# Fitting a helical minibinder to an acidic site on CutA

How do you grip a surface that is mostly polar? This site on the cation tolerance protein CutA, from Streptomycetaceae, is a helix and an adjoining loop, with carboxylates scattered among small hydrophobic side chains. Any polar group that a binder covers loses contact with water and needs a new partner.

Target sequence: MTDHVIVLTTVDSQDAARRLSRSAVEANLAASGQVTGPIDTTYRHLGEVREGTEWQVTFRTAQDRRVSLEEHLVAEHPYDSPEVLTFGIDAGRAEHLAWITRSTR

Starting minibinder, 73 residues: GLEAVRAELAELDAIFAGYLAAKAFHNSIMRNFGGEPARIAAETHERLLGEIRKVLARKVELNDRRRELEAQQ

Backbone model:
């Protein structure tokens, strides 16, 4: 299990993405949140291929904050069943990894 | 101790899940109805979000405590 993770979530407005990014960092659940968008999304819903525009928030945090961050995002997300995905960080510059840890204490 | 912290976290997990379900229910009412029912559901939804925030803050505290106790083993 890696000590640091990236957590992703996606929303349908820039304002919601910025709000999620800010609230997670203010709560010390993530060291940073990066908002990317607008992005073109293609997905399947009710058997049909649909298209939309979304914004993604990418968080960097410590593994011991992962569950709390996911719960925070689920609670604060405008969707009732939001996408929240986690990826381990296999390696990084030691000073930066230490910064992620310090920023979530 | 550690057993007690783990038990409280498990209890809070169940409370969190219940609050999320209730919040989603009232969100659905807000989206599908108007007037007084929608207004009451919105008030309930906001109150539930406040309670959820309290639960999550407590869970962060207990997870930190659990980590400390596990490090002593």

All structures and binding outcomes here are computational estimates, and none has been measured. Each mutant is made from, and compared with, the best design so far. Residues belong to the binder unless marked as the target's.

## 1. p.Phe16His + p.Arg31Lys + p.Asn63Lys

This mutant is predicted to bind far worse. In the starting design, Phe16 lies against target Glu71, Arg31 hydrogen-bonds to the backbone of target Pro78, and Asn63 grazes target Ser68. The mutant cannot be placed reliably, so its contacts are unknown and no single replacement can be blamed.

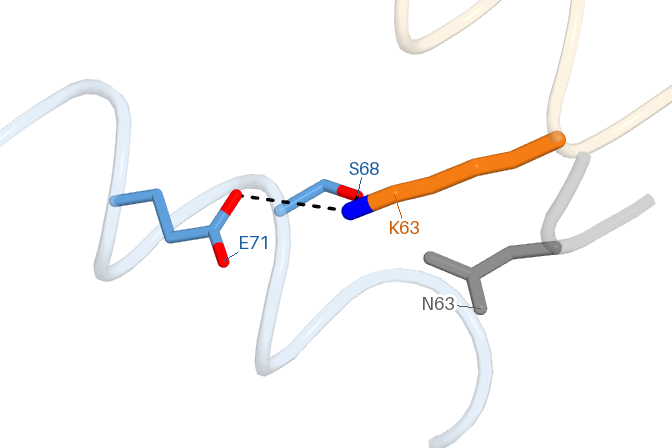
p.Asn63Lys beside target Ser68 and Glu71, with the old side chain gray, the new one orange and target residues blue. The close-ups each come from a single predicted structure, whose polar contacts are dashed; the text follows the consensus of the predictions, so the two can differ.

## 2. p.Phe16Tyr + p.His26Leu + p.Asn27Arg

Predicted affinity decreases. Tyr16 adds a hydrogen bond to the backbone of target Glu71, while position 26 has no steady contact. Arg27 trades asparagine's hydrogen bond to target Asp80 for a salt bridge and bonds to the backbone of target Pro78. Arg31 loses its own bond there, and Ala24 leaves target Asp80, so the longer side chain may displace its neighbours.

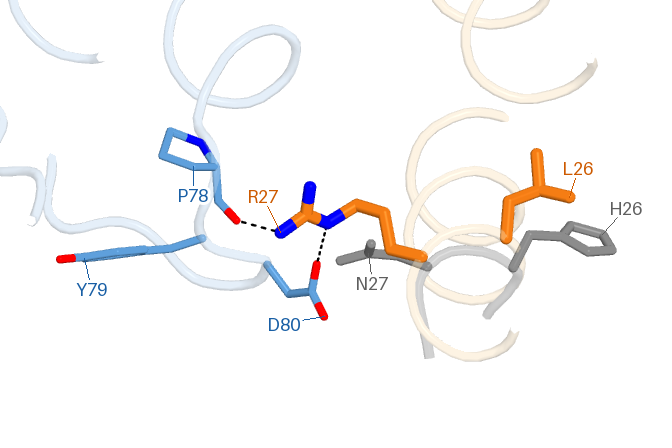
p.Asn27Arg and p.His26Leu with target Pro78, Tyr79 and Asp80.

## 3. p.Arg31Ile + p.Leu56Glu

The pair is predicted to destabilize the complex greatly, leaving no dependable binding mode. Isoleucine cannot reproduce Arg31's hydrogen bond to target Pro78. Leu56 rests against target Glu71, where a glutamate would probably meet charge repulsion.

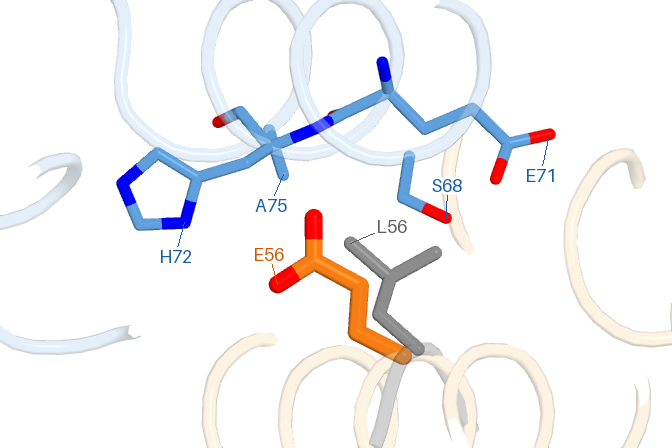
p.Leu56Glu overlaid on the earlier pose, near target Ser68, Glu71, His72 and Ala75.

## 4. p.Lys23Asp + p.Asn27Tyr

The predicted effect is strongly negative, and the binder's position becomes uncertain. Lys23 donates a hydrogen bond to the backbone of target Ala75, which aspartate cannot do. Tyrosine may also be too bulky to stand in for Asn27 at target Asp80.

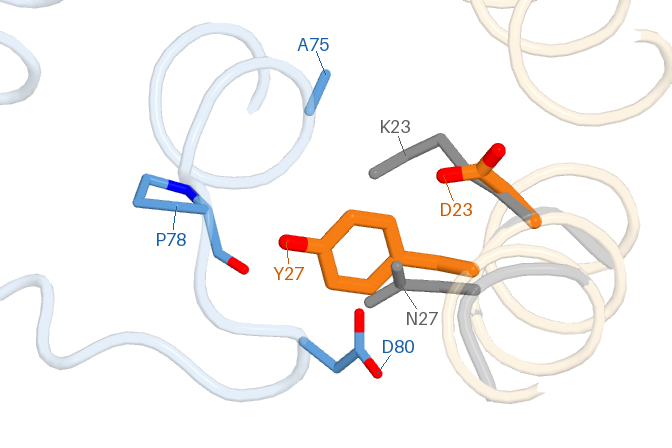
p.Asn27Tyr and p.Lys23Asp on the earlier pose, with target Ala75, Pro78 and Asp80.

## 5. p.Phe16Tyr + p.Ala24Lys

Predicted affinity is essentially unchanged, so the starting design stays. Tyr16 again bonds to the backbone of target Glu71, and Lys24 lies against target Asp80 as alanine did. Lys23 gains packing with target Ala75, but Arg31 loses its bond to target Pro78. The gains and the loss may cancel.

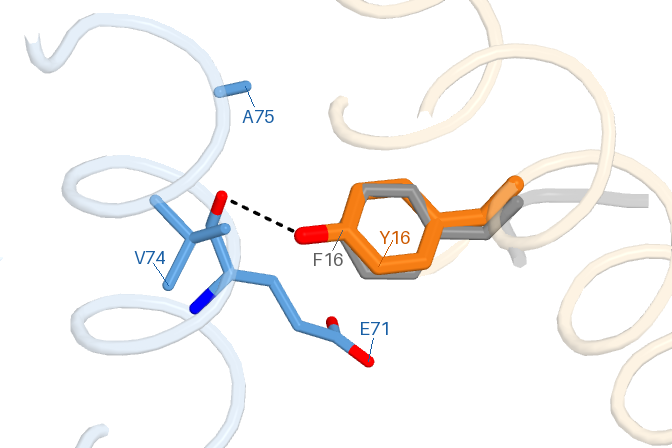
p.Phe16Tyr with target Glu71, Val74 and Ala75.

## 6. p.Arg53His + p.Asp64Glu

These replacements are predicted to be very harmful. The original residues both form salt bridges, Arg53 with target Glu76 and binder Asp64 with target Arg65. Histidine is shorter and mostly neutral, while glutamate keeps the charge but extends its reach. Either could upset a pairing, though no trustworthy model shows which.

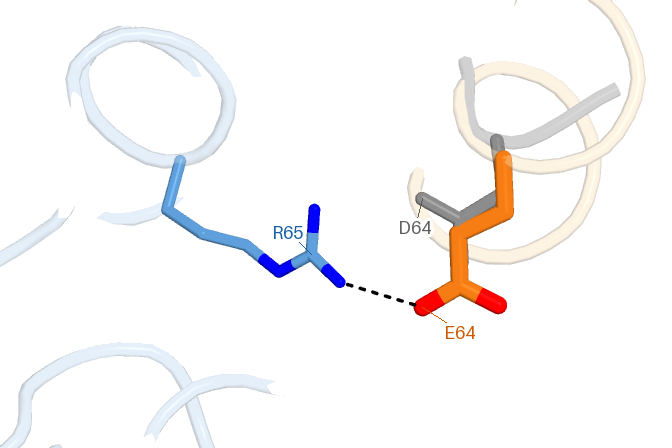
The binder's p.Asp64Glu beside target Arg65.

## 7. p.Ala24Lys + p.Asn63Tyr

This mutant is predicted to bind better and becomes the best design so far. Where Asn63 only brushed target Ser68, Tyr63 packs against target Val67 and hydrogen-bonds to target Glu71. Lys24 adds a bond to the backbone of target Asp80, although Arg31 loses its bond to target Pro78. Since Lys24 also appears in the neutral mutant 5, tyrosine is the likelier contributor, offering a ring to the valine and a hydroxyl to the glutamate.

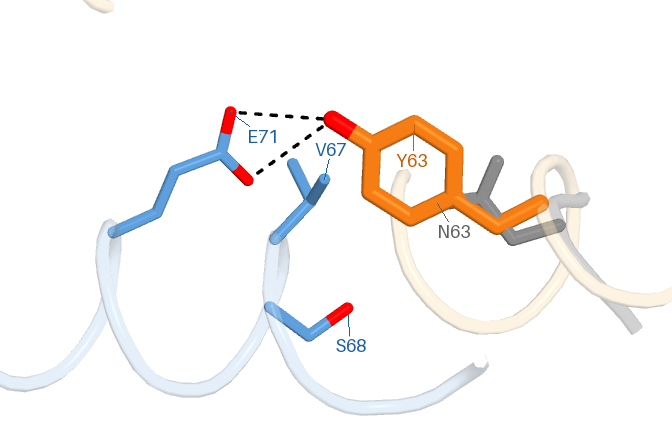
p.Asn63Tyr with target Val67, Ser68 and Glu71.

## 8. p.Arg53Met + p.Arg67Gly

Predicted affinity falls sharply, and no convincing complex emerges. Methionine cannot keep Arg53's salt bridge with target Glu76. Glycine removes Arg67's packing and salt bridge with target Asp64 and may loosen the helix. Any relief of repulsion between Arg67 and target Arg65 appears insufficient to compensate.

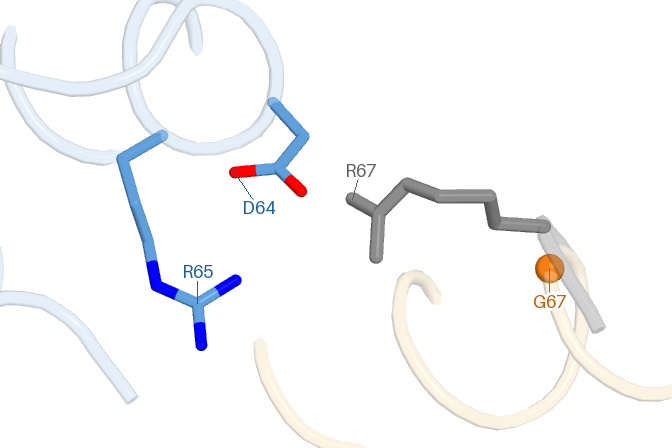
p.Arg67Gly overlaid on the earlier pose, near target Asp64 and Arg65.

## 9. p.Leu49Asn + p.Arg53Asn + p.Asp64Glu

The complex is predicted to be much less stable, with its geometry unresolved. Leu49 lightly touches target Ala75 and Glu76, and asparagine makes that spot polar. Asn53 lacks the charge to pair with target Glu76, and the acid facing target Arg65 is again lengthened. Loss of Arg53 is shared with mutants 6 and 8, making it a suspect.

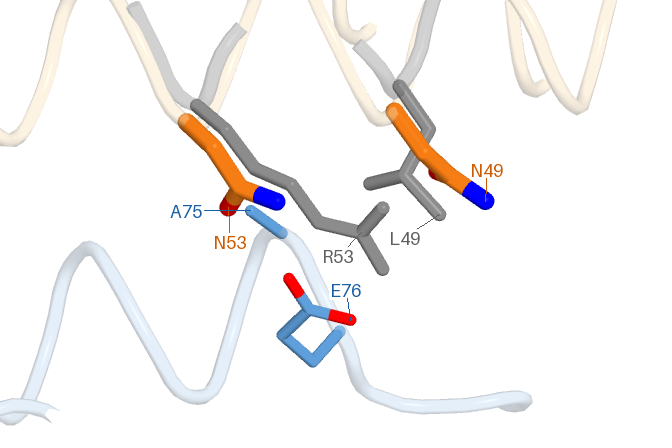
p.Arg53Asn and p.Leu49Asn on the earlier pose, with target Ala75 and Glu76.

## 10. p.Asn27Glu + p.Lys59Met

Binding is predicted to be far weaker. Asn27 hydrogen-bonds to target Asp80, which glutamate would probably repel, and methionine gives up Lys59's salt bridge with target Glu71. Both shift the binder toward negative charge, a plausible explanation that lacks a reliable mutant structure to support it.

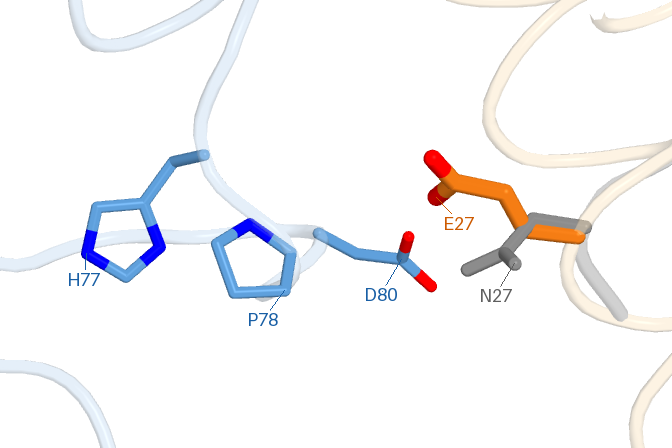
p.Asn27Glu overlaid on the earlier pose, near target His77, Pro78 and Asp80.

## 11. p.Phe16Ile + p.Lys23Glu

This combination has a large negative predicted effect and yields no clear docking arrangement. Isoleucine removes the flat ring lying against target Glu71. Glu23, like aspartate earlier, cannot donate lysine's hydrogen bond to the backbone of target Ala75.

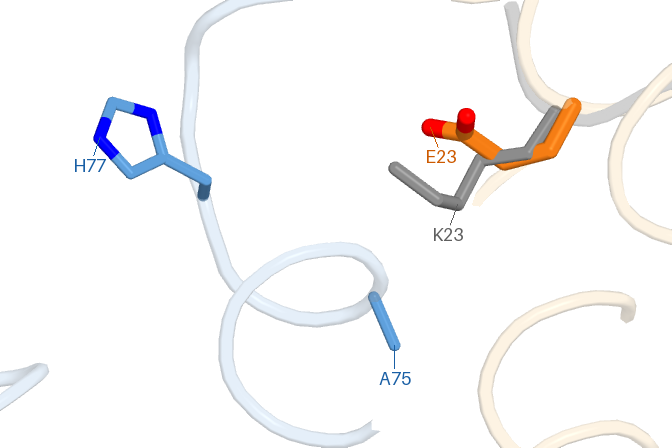
p.Lys23Glu on the earlier pose, with target Ala75 and His77.

## 12. p.His26Leu + p.His45Leu

The pair is predicted to stabilize the complex, and both leucines are carried forward. Neither position steadily touches the target before or after. Lys23 shifts its backbone hydrogen bond from target Ala75 to target His77, but the contacts do not really explain the gain. Leucine favors helices more than histidine does, so the effect may come through the binder's own fold.

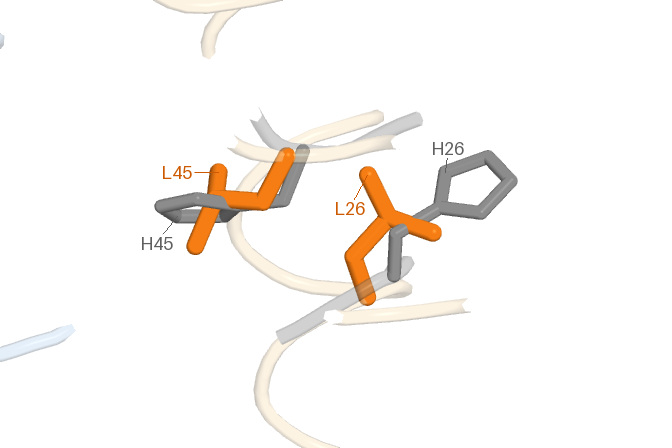
p.His26Leu and p.His45Leu, with no target residue near enough to draw.

## 13. p.Phe16Arg + p.Lys59Tyr

Predicted affinity decreases greatly. Arg16 gains a salt bridge with target Glu71, while Tyr59 gives up lysine's bridge and merely packs there. Tyr63 loses both its hydrogen bond and its packing with that glutamate. Tyr19 and Lys23 gain backbone bonds to target Ala75 and Val74 respectively, but the disturbance around target Glu71 seems to outweigh them.

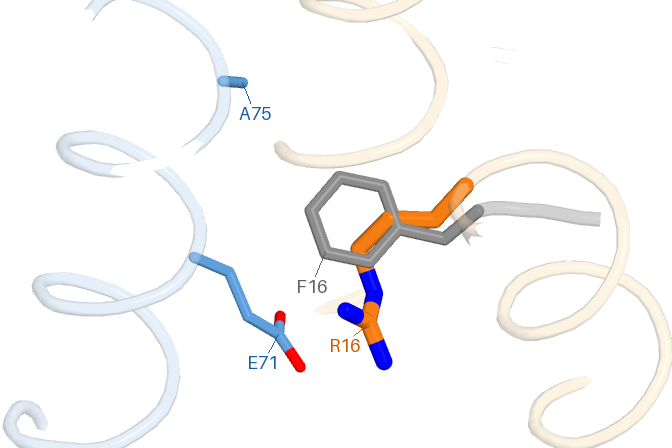
p.Phe16Arg beside target Glu71 and Ala75.

## 14. p.Lys23Leu + p.Tyr63Gln

This mutant is predicted to bind much worse, with no well-defined placement. Leucine cannot make Lys23's bond to the backbone of target His77. Glutamine can still hydrogen-bond, but it lacks the ring that Tyr63 lays against target Val67 and Glu71.

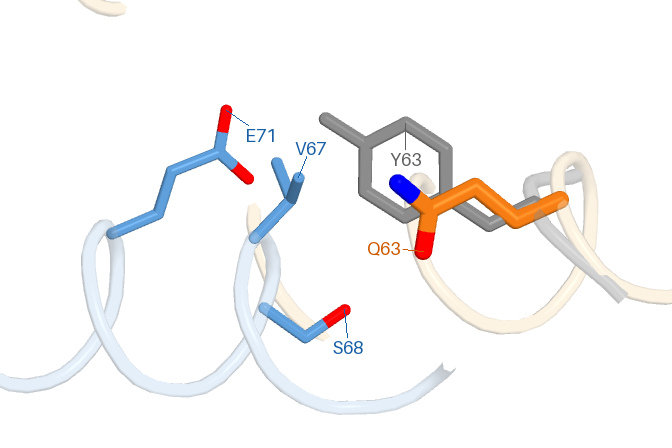
p.Tyr63Gln overlaid on the earlier pose, near target Val67, Ser68 and Glu71.

## 15. p.Phe16Tyr + p.Ser28Ala + p.Leu48Arg

Together these are predicted to be helpful, and all three are kept. Tyr16 preserves the packing against target Glu71 and adds a bond to its backbone. Tyr19 now packs against and bonds to target Ala75, and Lys23 reaches the backbone of target Val74. Positions 28 and 48 make no lasting target contact. Mutants 2 and 5 also carried Tyr16 without a predicted gain, so its partners or the changed background may matter.

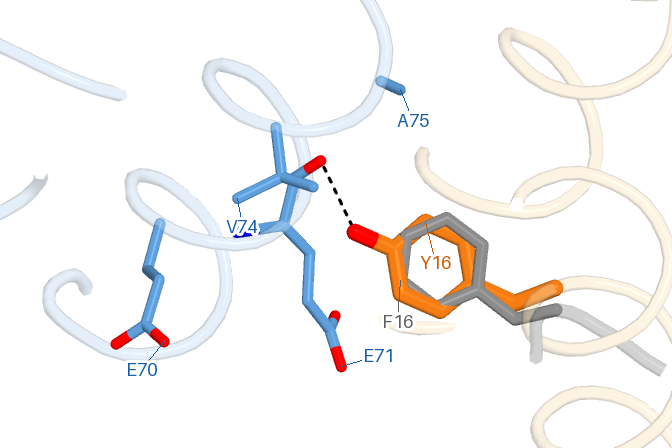
p.Phe16Tyr with target Glu70, Glu71, Val74 and Ala75.

## 16. p.Arg31Trp + p.Leu56His

The predicted effect is heavily destabilizing. Arg31 by now forms a salt bridge with target Asp80, whereas Trp31 finds no steady partner. His56 keeps leucine's contact with target Glu71 and adds target His72, but Tyr63 loses its hydrogen bond to target Glu71. Val60 meets target Arg65, and binder Asp64 approaches the like-charged target Asp64, suggesting an unfavorable shift of the second helix.

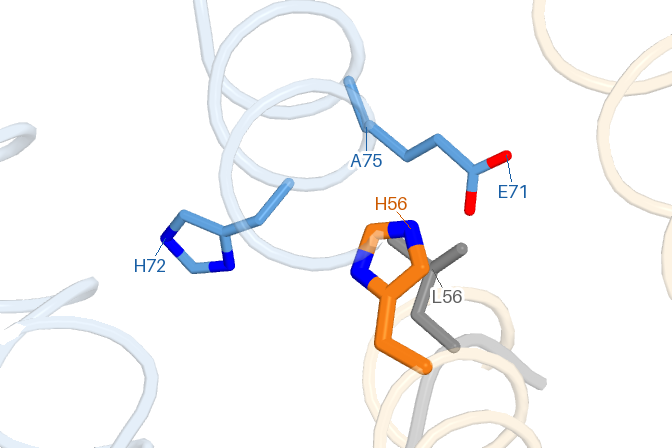
p.Leu56His beside target Glu71, His72 and Ala75.

## 17. p.Tyr16Gly + p.Arg53Gly + p.Val60Ile

Predicted affinity drops steeply, and the binder cannot be positioned with confidence. The glycines remove Tyr16's contacts with target Glu71 and Arg53's bridge to target Glu76, and may weaken both helices. Val60 only skims target Leu29, Arg65 and Ser68, and isoleucine's own effect is unclear.

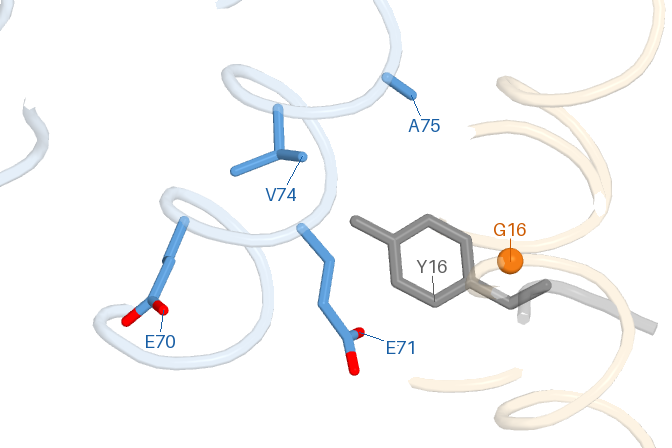
p.Tyr16Gly on the earlier pose, with target Glu70, Glu71, Val74 and Ala75.

## What this target wants from a binder

The best design overall is mutant 15, predicted to bind far better than the start. It carries p.Phe16Tyr + p.Ala24Lys + p.His26Leu + p.Ser28Ala + p.His45Leu + p.Leu48Arg + p.Asn63Tyr.

Final sequence: GLEAVRAELAELDAIYAGYLAAKKFLNAIMRNFGGEPARIAAETLERRLGEIRKVLARKVELYDRRRELEAQQ

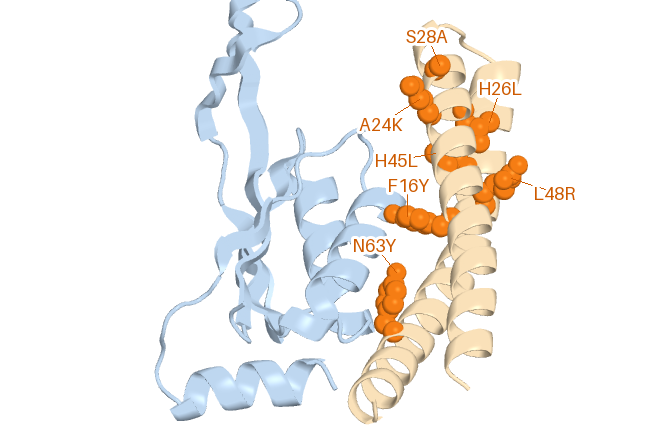
The final complex, with the target pale blue, the binder pale orange and side chains that differ from the start as orange spheres.

The predictions favor surrounding target Glu71 with packing and polar partners: tyrosines at 16 and 63, leucine at 56 and lysine at 59. Tyr19, Leu20 and Leu49 cover the small hydrophobic patch at target Val74 and Ala75.

Toward the loop, they favor hydrogen-bond donors. Lys23 engages the backbone of target Val74, His77 and Tyr79, while Lys24, Asn27 and Arg31 gather around target Asp80. Complementary charges line the second helix, where Arg53, Asp64 and Arg67 pair with target Glu76, Arg65 and Asp64 respectively. Away from the interface, leucines at 26 and 45 are favored as a pair.

The predictions argue against acids at 23, 27 or 56, glycines at helical contact positions, removing the rings at 16 or 63, and giving up established salt bridges. Every mutant combines replacements, so these preferences for individual positions remain inferences.